# Fitting a helical minibinder to a TIGR04076 family protein

A largely nonpolar surface offers a binder few charges to pair with, so recognition has to come mostly from shape. That was the problem posed by this site on a TIGR04076 family protein from Candidatus Bathyarchaeota: a helical stretch rich in small side chains, bordered by loops carrying prolines and aromatic rings.

Target sequence: MKMAKIVVTIVDGECQGGHHRIGDRFEIESVTPQGMCLGAWGSISPYVVALRCGGEFPWEEVGTRTRIHCPDPKGIILEVEKS

Starting binder, 94 residues: SKEEKEELLKEGIDIMEKIVEYYEGYLSEDDYEEIIELLDEMRDVAAKYFSEFHVLALRIYWSLYYNGYISEEELLKYQDEINDIIVALILVPN

Backbone model:
């Protein structure tokens, strides 16, 4: 049985630190993604954990997908989705 | 329950208010104004969709970190603290 993957995609914005570009994609299972900046990971990690625990997002029409802004107000938007 | 979610949100707001109060004396006038505006906005949007509360809390931590008031270690610790509340808010049934 294959455990569910969580897919994170950079969907908008501009990383001021140069770490990320629109279209970058990360597949997350049981370890943190390689190459993701600390601010971006800190912003999305509770949503990744919640999805892996079987949670859903009550503010979304599709409860297994949401968009999260990194902490930099001039930064990126990440889409977190259960695969 | 709805009551459990309200208590978690209050706990998160209390955490953020305590952190801002602790650093208030170190902040420049411009940094204080920026952080207080974020805190006020956070209080206003402590609504049923927790992601707006969360992103504003993280912007406060990021502002403290980017402007040199807290270390990377403190940033990670503070992020972990508020993120535990966010996980709970998502998983606790209404």
């Amino acid at each position: 049985m294959k455990m569910a993957k969580i897919v994170v995609t950079i969907v908008d914005g501009e990383c001021q630190g140069g770490h990320h570009r629109i279209g970058d994609r990360f597949e997350i299972e049981s370890v943190t993604p390689q190459g993701m900046c600390l601010g971006a990971w800190g912003s999305i990690s509770p949503y990744v954990v919640a999805l892996r625990c079987g949670g859903e997002f009550p503010w979304e029409e599709v409860g297994t997908r949401t968009r999260i802004h990194c902490p930099d107000p001039k930064g990126i938007i990440l889409e977190v989705e259960k695969s | 329950s709805k009551e459990e979610k309200e208590e978690l949100l209050k706990e998160g707001i209390d955490i953020m208010e305590k952190i801002v109060e602790y650093y208030e004396g170190y902040l420049s006038e411009d940094d204080y104004e920026e952080i207080i505006e974020l805190l006020d906005e956070m209080r206003d949007v402590a609504a049923k969709y927790f992601s707006e509360f969360h992103v504003l809390a993280l912007r406060i931590y990021w502002s403290l970190y980017y402007n040199g008031y807290i270390s990377e270690e403190e940033l990670l610790k503070y992020q972990d603290e508020i993120n535990d509340i966010i996980v709970a808010l998502i998983l606790v049934p209404n």

All structures and binding changes here were model predictions, not experimental observations. Each step altered the incumbent, the best design so far, and was compared with it.

## Step 1: Glu72Leu and Leu76Phe

This pair of swaps ranked lower. In binder helix 4, Glu72 had rested against target Leu38, which Leu76 only grazed. More hydrophobic side chains might seem suited to a leucine, but the variant had no reliable placement, and neither swap could be singled out.

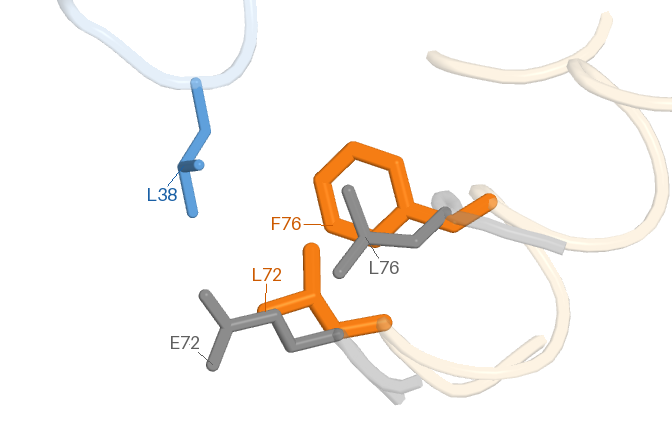
Glu72Leu and Leu76Phe near target Leu38, with old side chains gray, new ones orange and target residues blue. Each close-up shows one of several predicted models, with close polar atoms joined by dashes; a bond that most other predictions lack is treated as absent in the text.

## Step 2: Glu72Met

Glu72Met alone ranked far lower. Methionine could in principle have replaced the glutamate's contact with target Leu38, yet the complex became uncertain. Both nonpolar replacements had removed a charge, which may have mattered here, though the contacts did not show why.

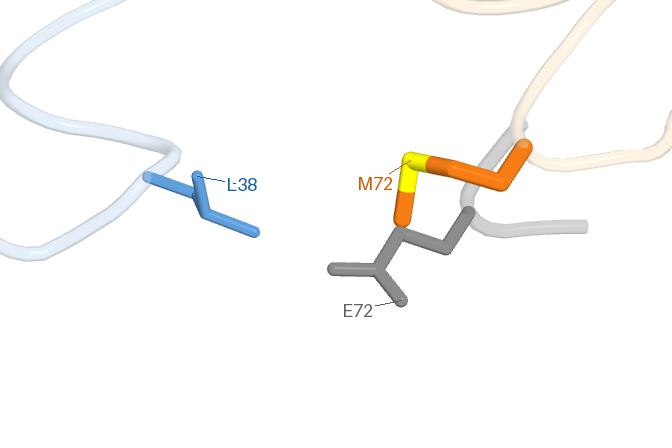
Glu72Met beside target Leu38.

## Step 3: Tyr49Phe and Leu76Gln

Together, these swaps were expected to hurt binding. Binder Tyr49, in the loop before helix 3, had lain against target Trp59. It lost its hydroxyl while position 76, near target Leu38, turned polar. No dependable binding arrangement emerged to separate their effects.

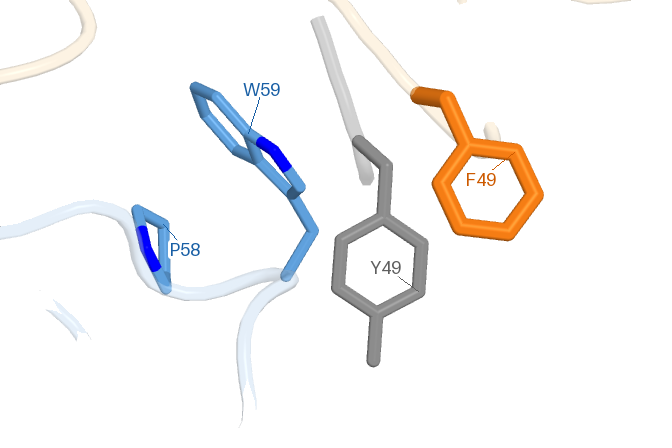
Tyr49Phe with target Pro58 and Trp59.

## Step 4: Ser51Pro

Ser51Pro ranked far below the incumbent. The serine, at the start of binder helix 3, had touched target Trp59. Proline removes a hydroxyl and restricts the backbone, but with the variant's position unresolved, the cause stayed open.

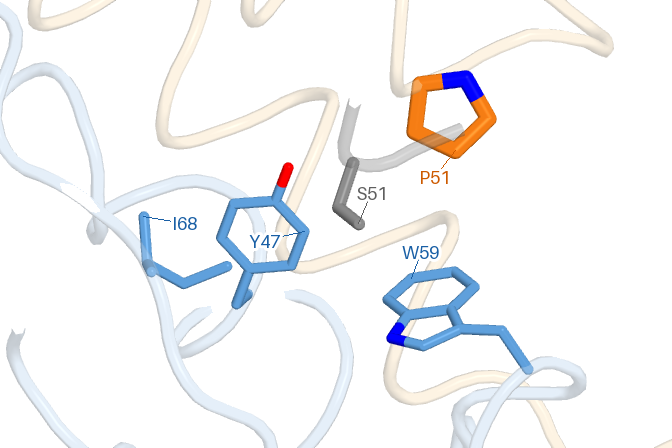
Ser51Pro laid onto the earlier design's pose, with target Tyr47, Trp59 and Ile68.

## Step 5: Tyr49Met and Trp62Leu

This combination was expected to hurt considerably. Binder Tyr49 had met target Trp59, and Trp62 in helix 3 had covered target Pro71. The model could not settle on a complex. Losing flat aromatic surfaces that fit against rings was a plausible cause, though either swap could have been responsible.

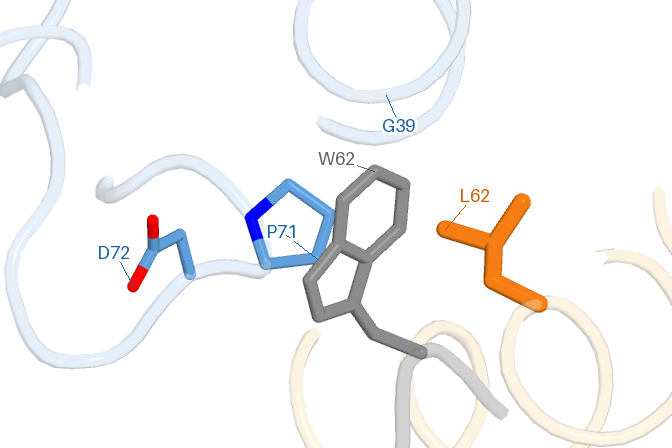
Trp62Leu near target Gly39, Pro71 and Asp72.

## Step 6: Val55Tyr

Val55Tyr ranked higher and became the incumbent. The valine in binder helix 3 had made no lasting contact, whereas tyrosine reached target His69, Cys70 and Pro71. Its longer, flat side chain probably filled space that valine could not span. Elsewhere, binder Gln79 gained contact with target Gly42, and binder Glu72 lost its contact with target Leu38.

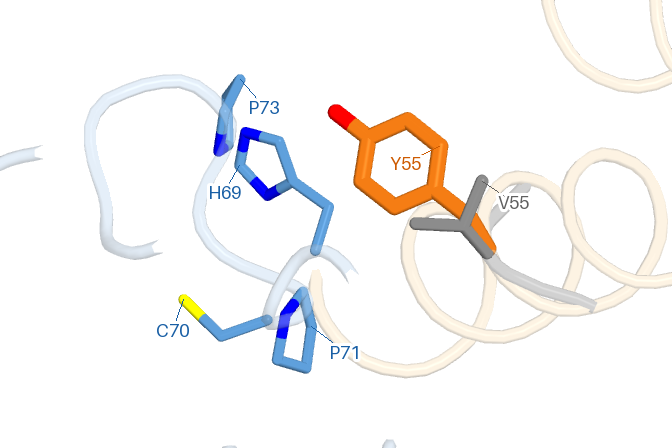
Val55Tyr with target His69, Cys70, Pro71 and Pro73.

## Step 7: Ile90Val

With Ile90Val, the design ranked much lower. The isoleucine in binder helix 4 had nestled among target Tyr47, Ala50, Phe57 and Trp59. Valine is only one carbon smaller, yet the variant could not be placed with confidence, suggesting that this hydrophobic pocket needed a side chain with more reach.

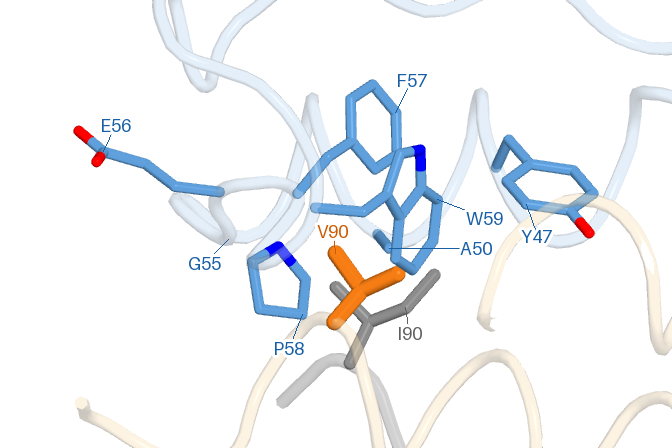
Ile90Val among target Tyr47, Ala50, Phe57 and Trp59.

## Step 8: Ile90Val and Leu91Phe

These swaps also ranked far lower. Binder Leu91 had sat against target Ala50 and Cys53, next to the pocket holding Ile90. A larger neighbor did not compensate for valine, and the binding geometry remained doubtful. This said little about phenylalanine alone.

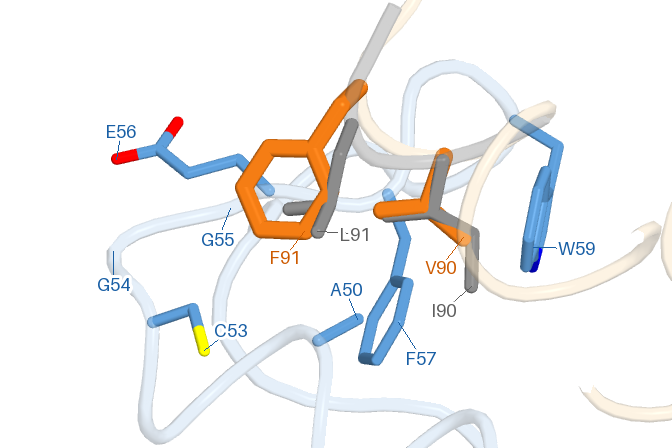
Ile90Val and Leu91Phe near target Ala50, Cys53, Phe57 and Trp59.

## Step 9: Tyr61Leu and Gln79Glu

The pair was expected to help, and both swaps were carried forward. Binder position 61, in helix 3, had no persistent target contact with either side chain. Position 79, in helix 4, met target Gly42 as both glutamine and glutamate. Binder Phe50 lost contact with target Pro58, as did binder Ser51 with target Tyr47. These contacts explained neither the gain nor which swap produced it.

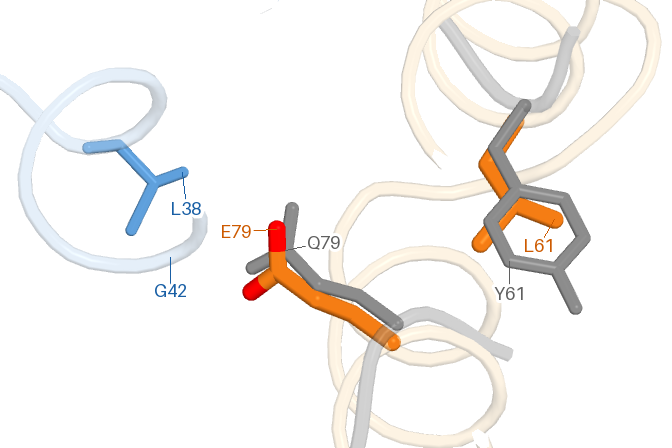
Gln79Glu and Tyr61Leu, with target Leu38 and Gly42.

## Step 10: Ser51Pro

On this incumbent, Ser51Pro ranked higher and was kept. Binder Ser51 had been only skimming target Tyr47, while proline settled against target Trp59 and Ile68. Its ring offers a compact nonpolar surface and is often tolerated at a helix start. Since the same swap ranked far lower in step 4, its benefit apparently depended on the intervening changes, perhaps through how helix 3 was seated.

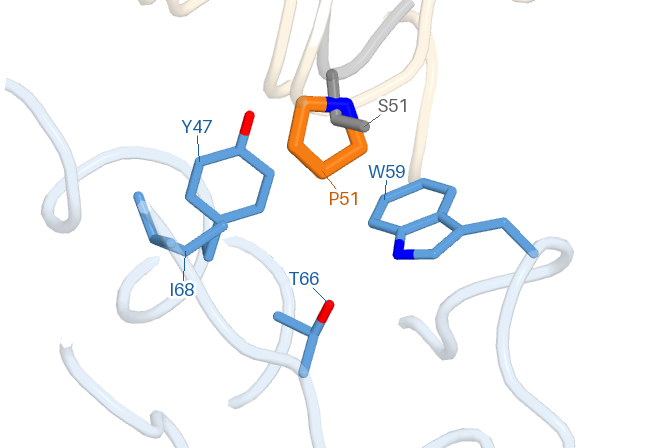
Ser51Pro with target Tyr47, Trp59, Thr66 and Ile68.

## Step 11: Arg59Ile and Ile86Val

These swaps were expected to hurt substantially. In binder helix 3, Arg59 had leaned on target Pro73, but isoleucine only brushed that proline and Pro71. In helix 4, Val86 retained the isoleucine's contacts with target Pro46 and Tyr47. Binder Tyr55 also lost target Cys70 and Pro71. A loosened hold on that loop may have explained the drop, but neither swap was tested alone.

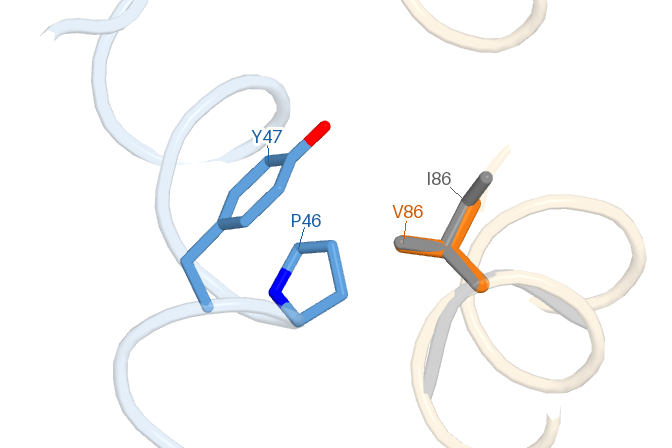
Ile86Val against target Pro46 and Tyr47.

## Step 12: Val87Ile

Val87Ile left the ranking about the same, and the incumbent stayed. Both side chains, on binder helix 4, touched target Pro46 and Val49. The extra carbon seemed to fit without adding anything useful.

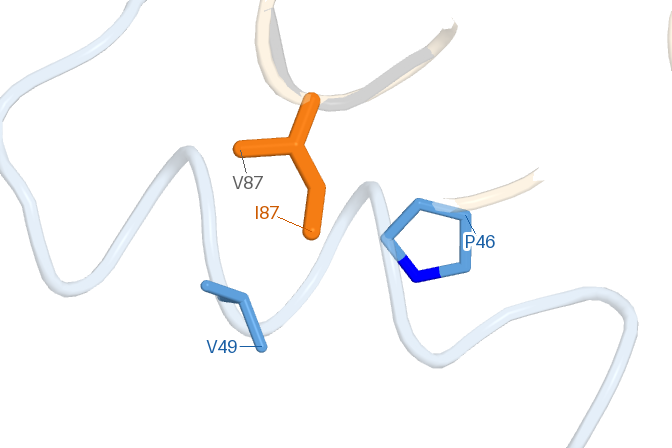
Val87Ile beside target Pro46 and Val49.

## Step 13: Lys2Glu and Trp62Tyr

This variant ranked far lower. Binder position 2, in helix 1, had no regular target contact before or after. Binder Trp62 had spanned target Leu38, Gly39 and Pro71, and tyrosine no longer reached Leu38. Binder Leu76 also lost target Leu38, and binder Glu79 lost target Gly42. The smaller ring was the likelier cause, although the charge reversal could not be excluded.

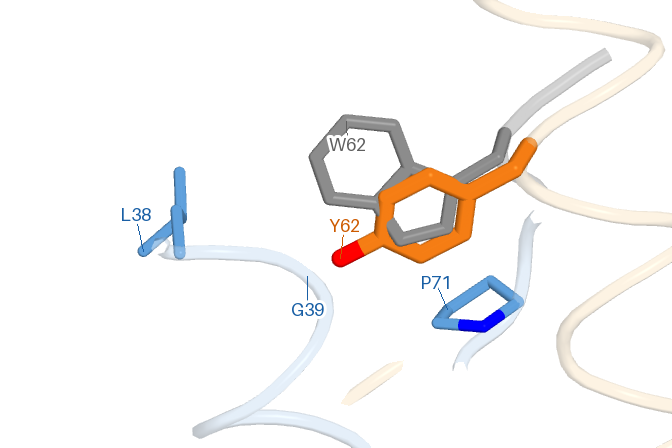
Trp62Tyr with target Leu38, Gly39 and Pro71.

## Step 14: Ile90Gln

Ile90Gln was expected to hurt. The binder's glutamine kept target Tyr47 and Ala50 and formed a hydrogen bond to the backbone of target Pro46, but gave up Phe57 and Trp59. Binder Leu91 also parted from target Ala50 and Cys53. The new bond apparently could not repay the lost packing. As with valine, the pocket seemed to need isoleucine's nonpolar bulk.

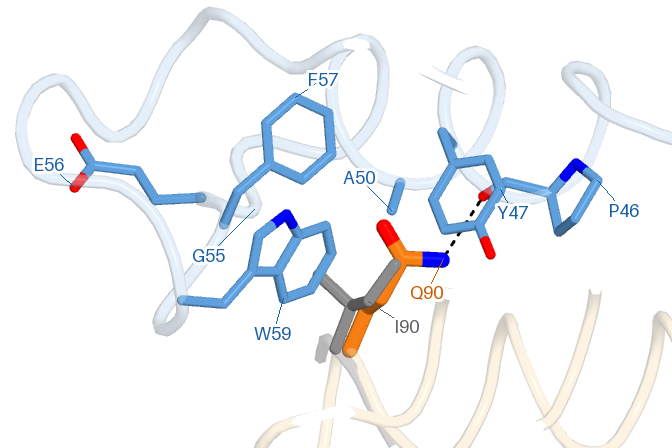
Ile90Gln among target Pro46, Tyr47, Ala50, Phe57 and Trp59.

## Step 15: Tyr22Glu and Lys48Asp

The pair ranked roughly level with the incumbent and was not kept. Binder position 22, in helix 1, stayed clear of the interface. In helix 2, Lys48 had made no sustained contact, and aspartate came only marginally near target Trp59. Their peripheral location probably explained why the added negative charge mattered little.

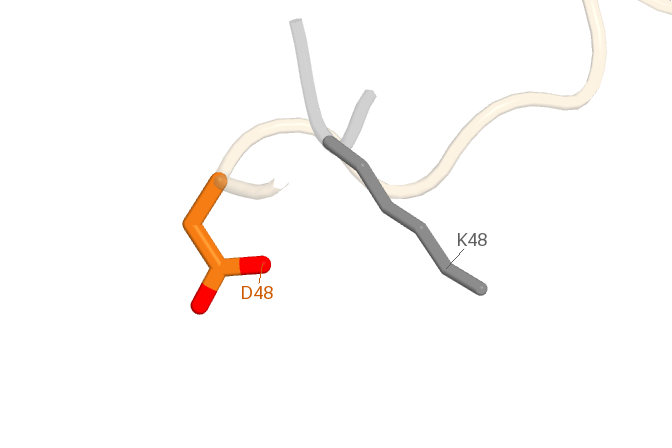
Lys48Asp, with no target residue close enough to be drawn.

## Step 16: Trp62Ala

On its own, Trp62Ala ranked far lower. Alanine removed the broad ring that had covered target Leu38, Gly39 and Pro71, and no trustworthy complex remained. This isolated the importance of binder Trp62 and agreed with the paired leucine and tyrosine swaps: smaller side chains seemed unable to cover this patch.

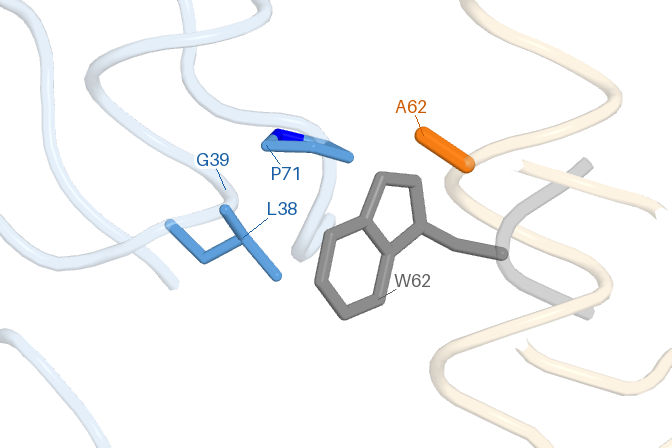
Trp62Ala laid onto the earlier design's pose, with target Leu38, Gly39 and Pro71.

## What this target wants from a binder

The best design came from step 10 and carried Ser51Pro, Val55Tyr, Tyr61Leu and Gln79Glu. It ranked far higher than the start, with a confidently predicted interface.

Final binder: SKEEKEELLKEGIDIMEKIVEYYEGYLSEDDYEEIIELLDEMRDVAAKYFPEFHYLALRILWSLYYNGYISEEELLKYEDEINDIIVALILVPN

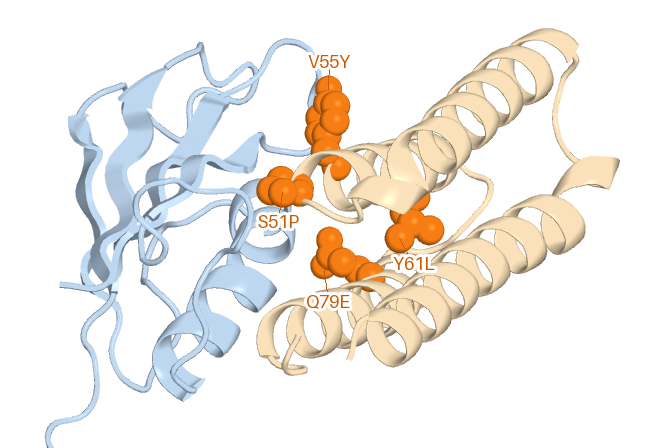
The whole final complex, with the target pale blue, the binder pale orange and side chains that differ from the start as orange spheres.

The predictions favored close nonpolar coverage from binder helices 3 and 4. The clearest preferences were tryptophan at 62 over target Leu38, Gly39 and Pro71, isoleucine at 90 in the aromatic pocket, and tyrosine at 55 along target His69 to Pro71. Proline at 51 suited target Trp59 and Ile68, but only in the later background.

Around these, binder Tyr49 and Phe50 met target Trp59, Arg59 met target Pro73, and Leu58, Ile86, Val87 and Leu91 lined the target's helical surface, with isoleucine also tolerated at 87. Binder His54 hydrogen-bonded to target Tyr47, and binder Asn83 to target Ser45 and the Gly42 backbone, though neither was varied.

The predictions argued against shrinking binder positions 62 or 90, putting a polar group at 90, or making Glu72 nonpolar. They favored nonpolar bulk where it fitted the target's shape, and judging each swap within the design that carried it.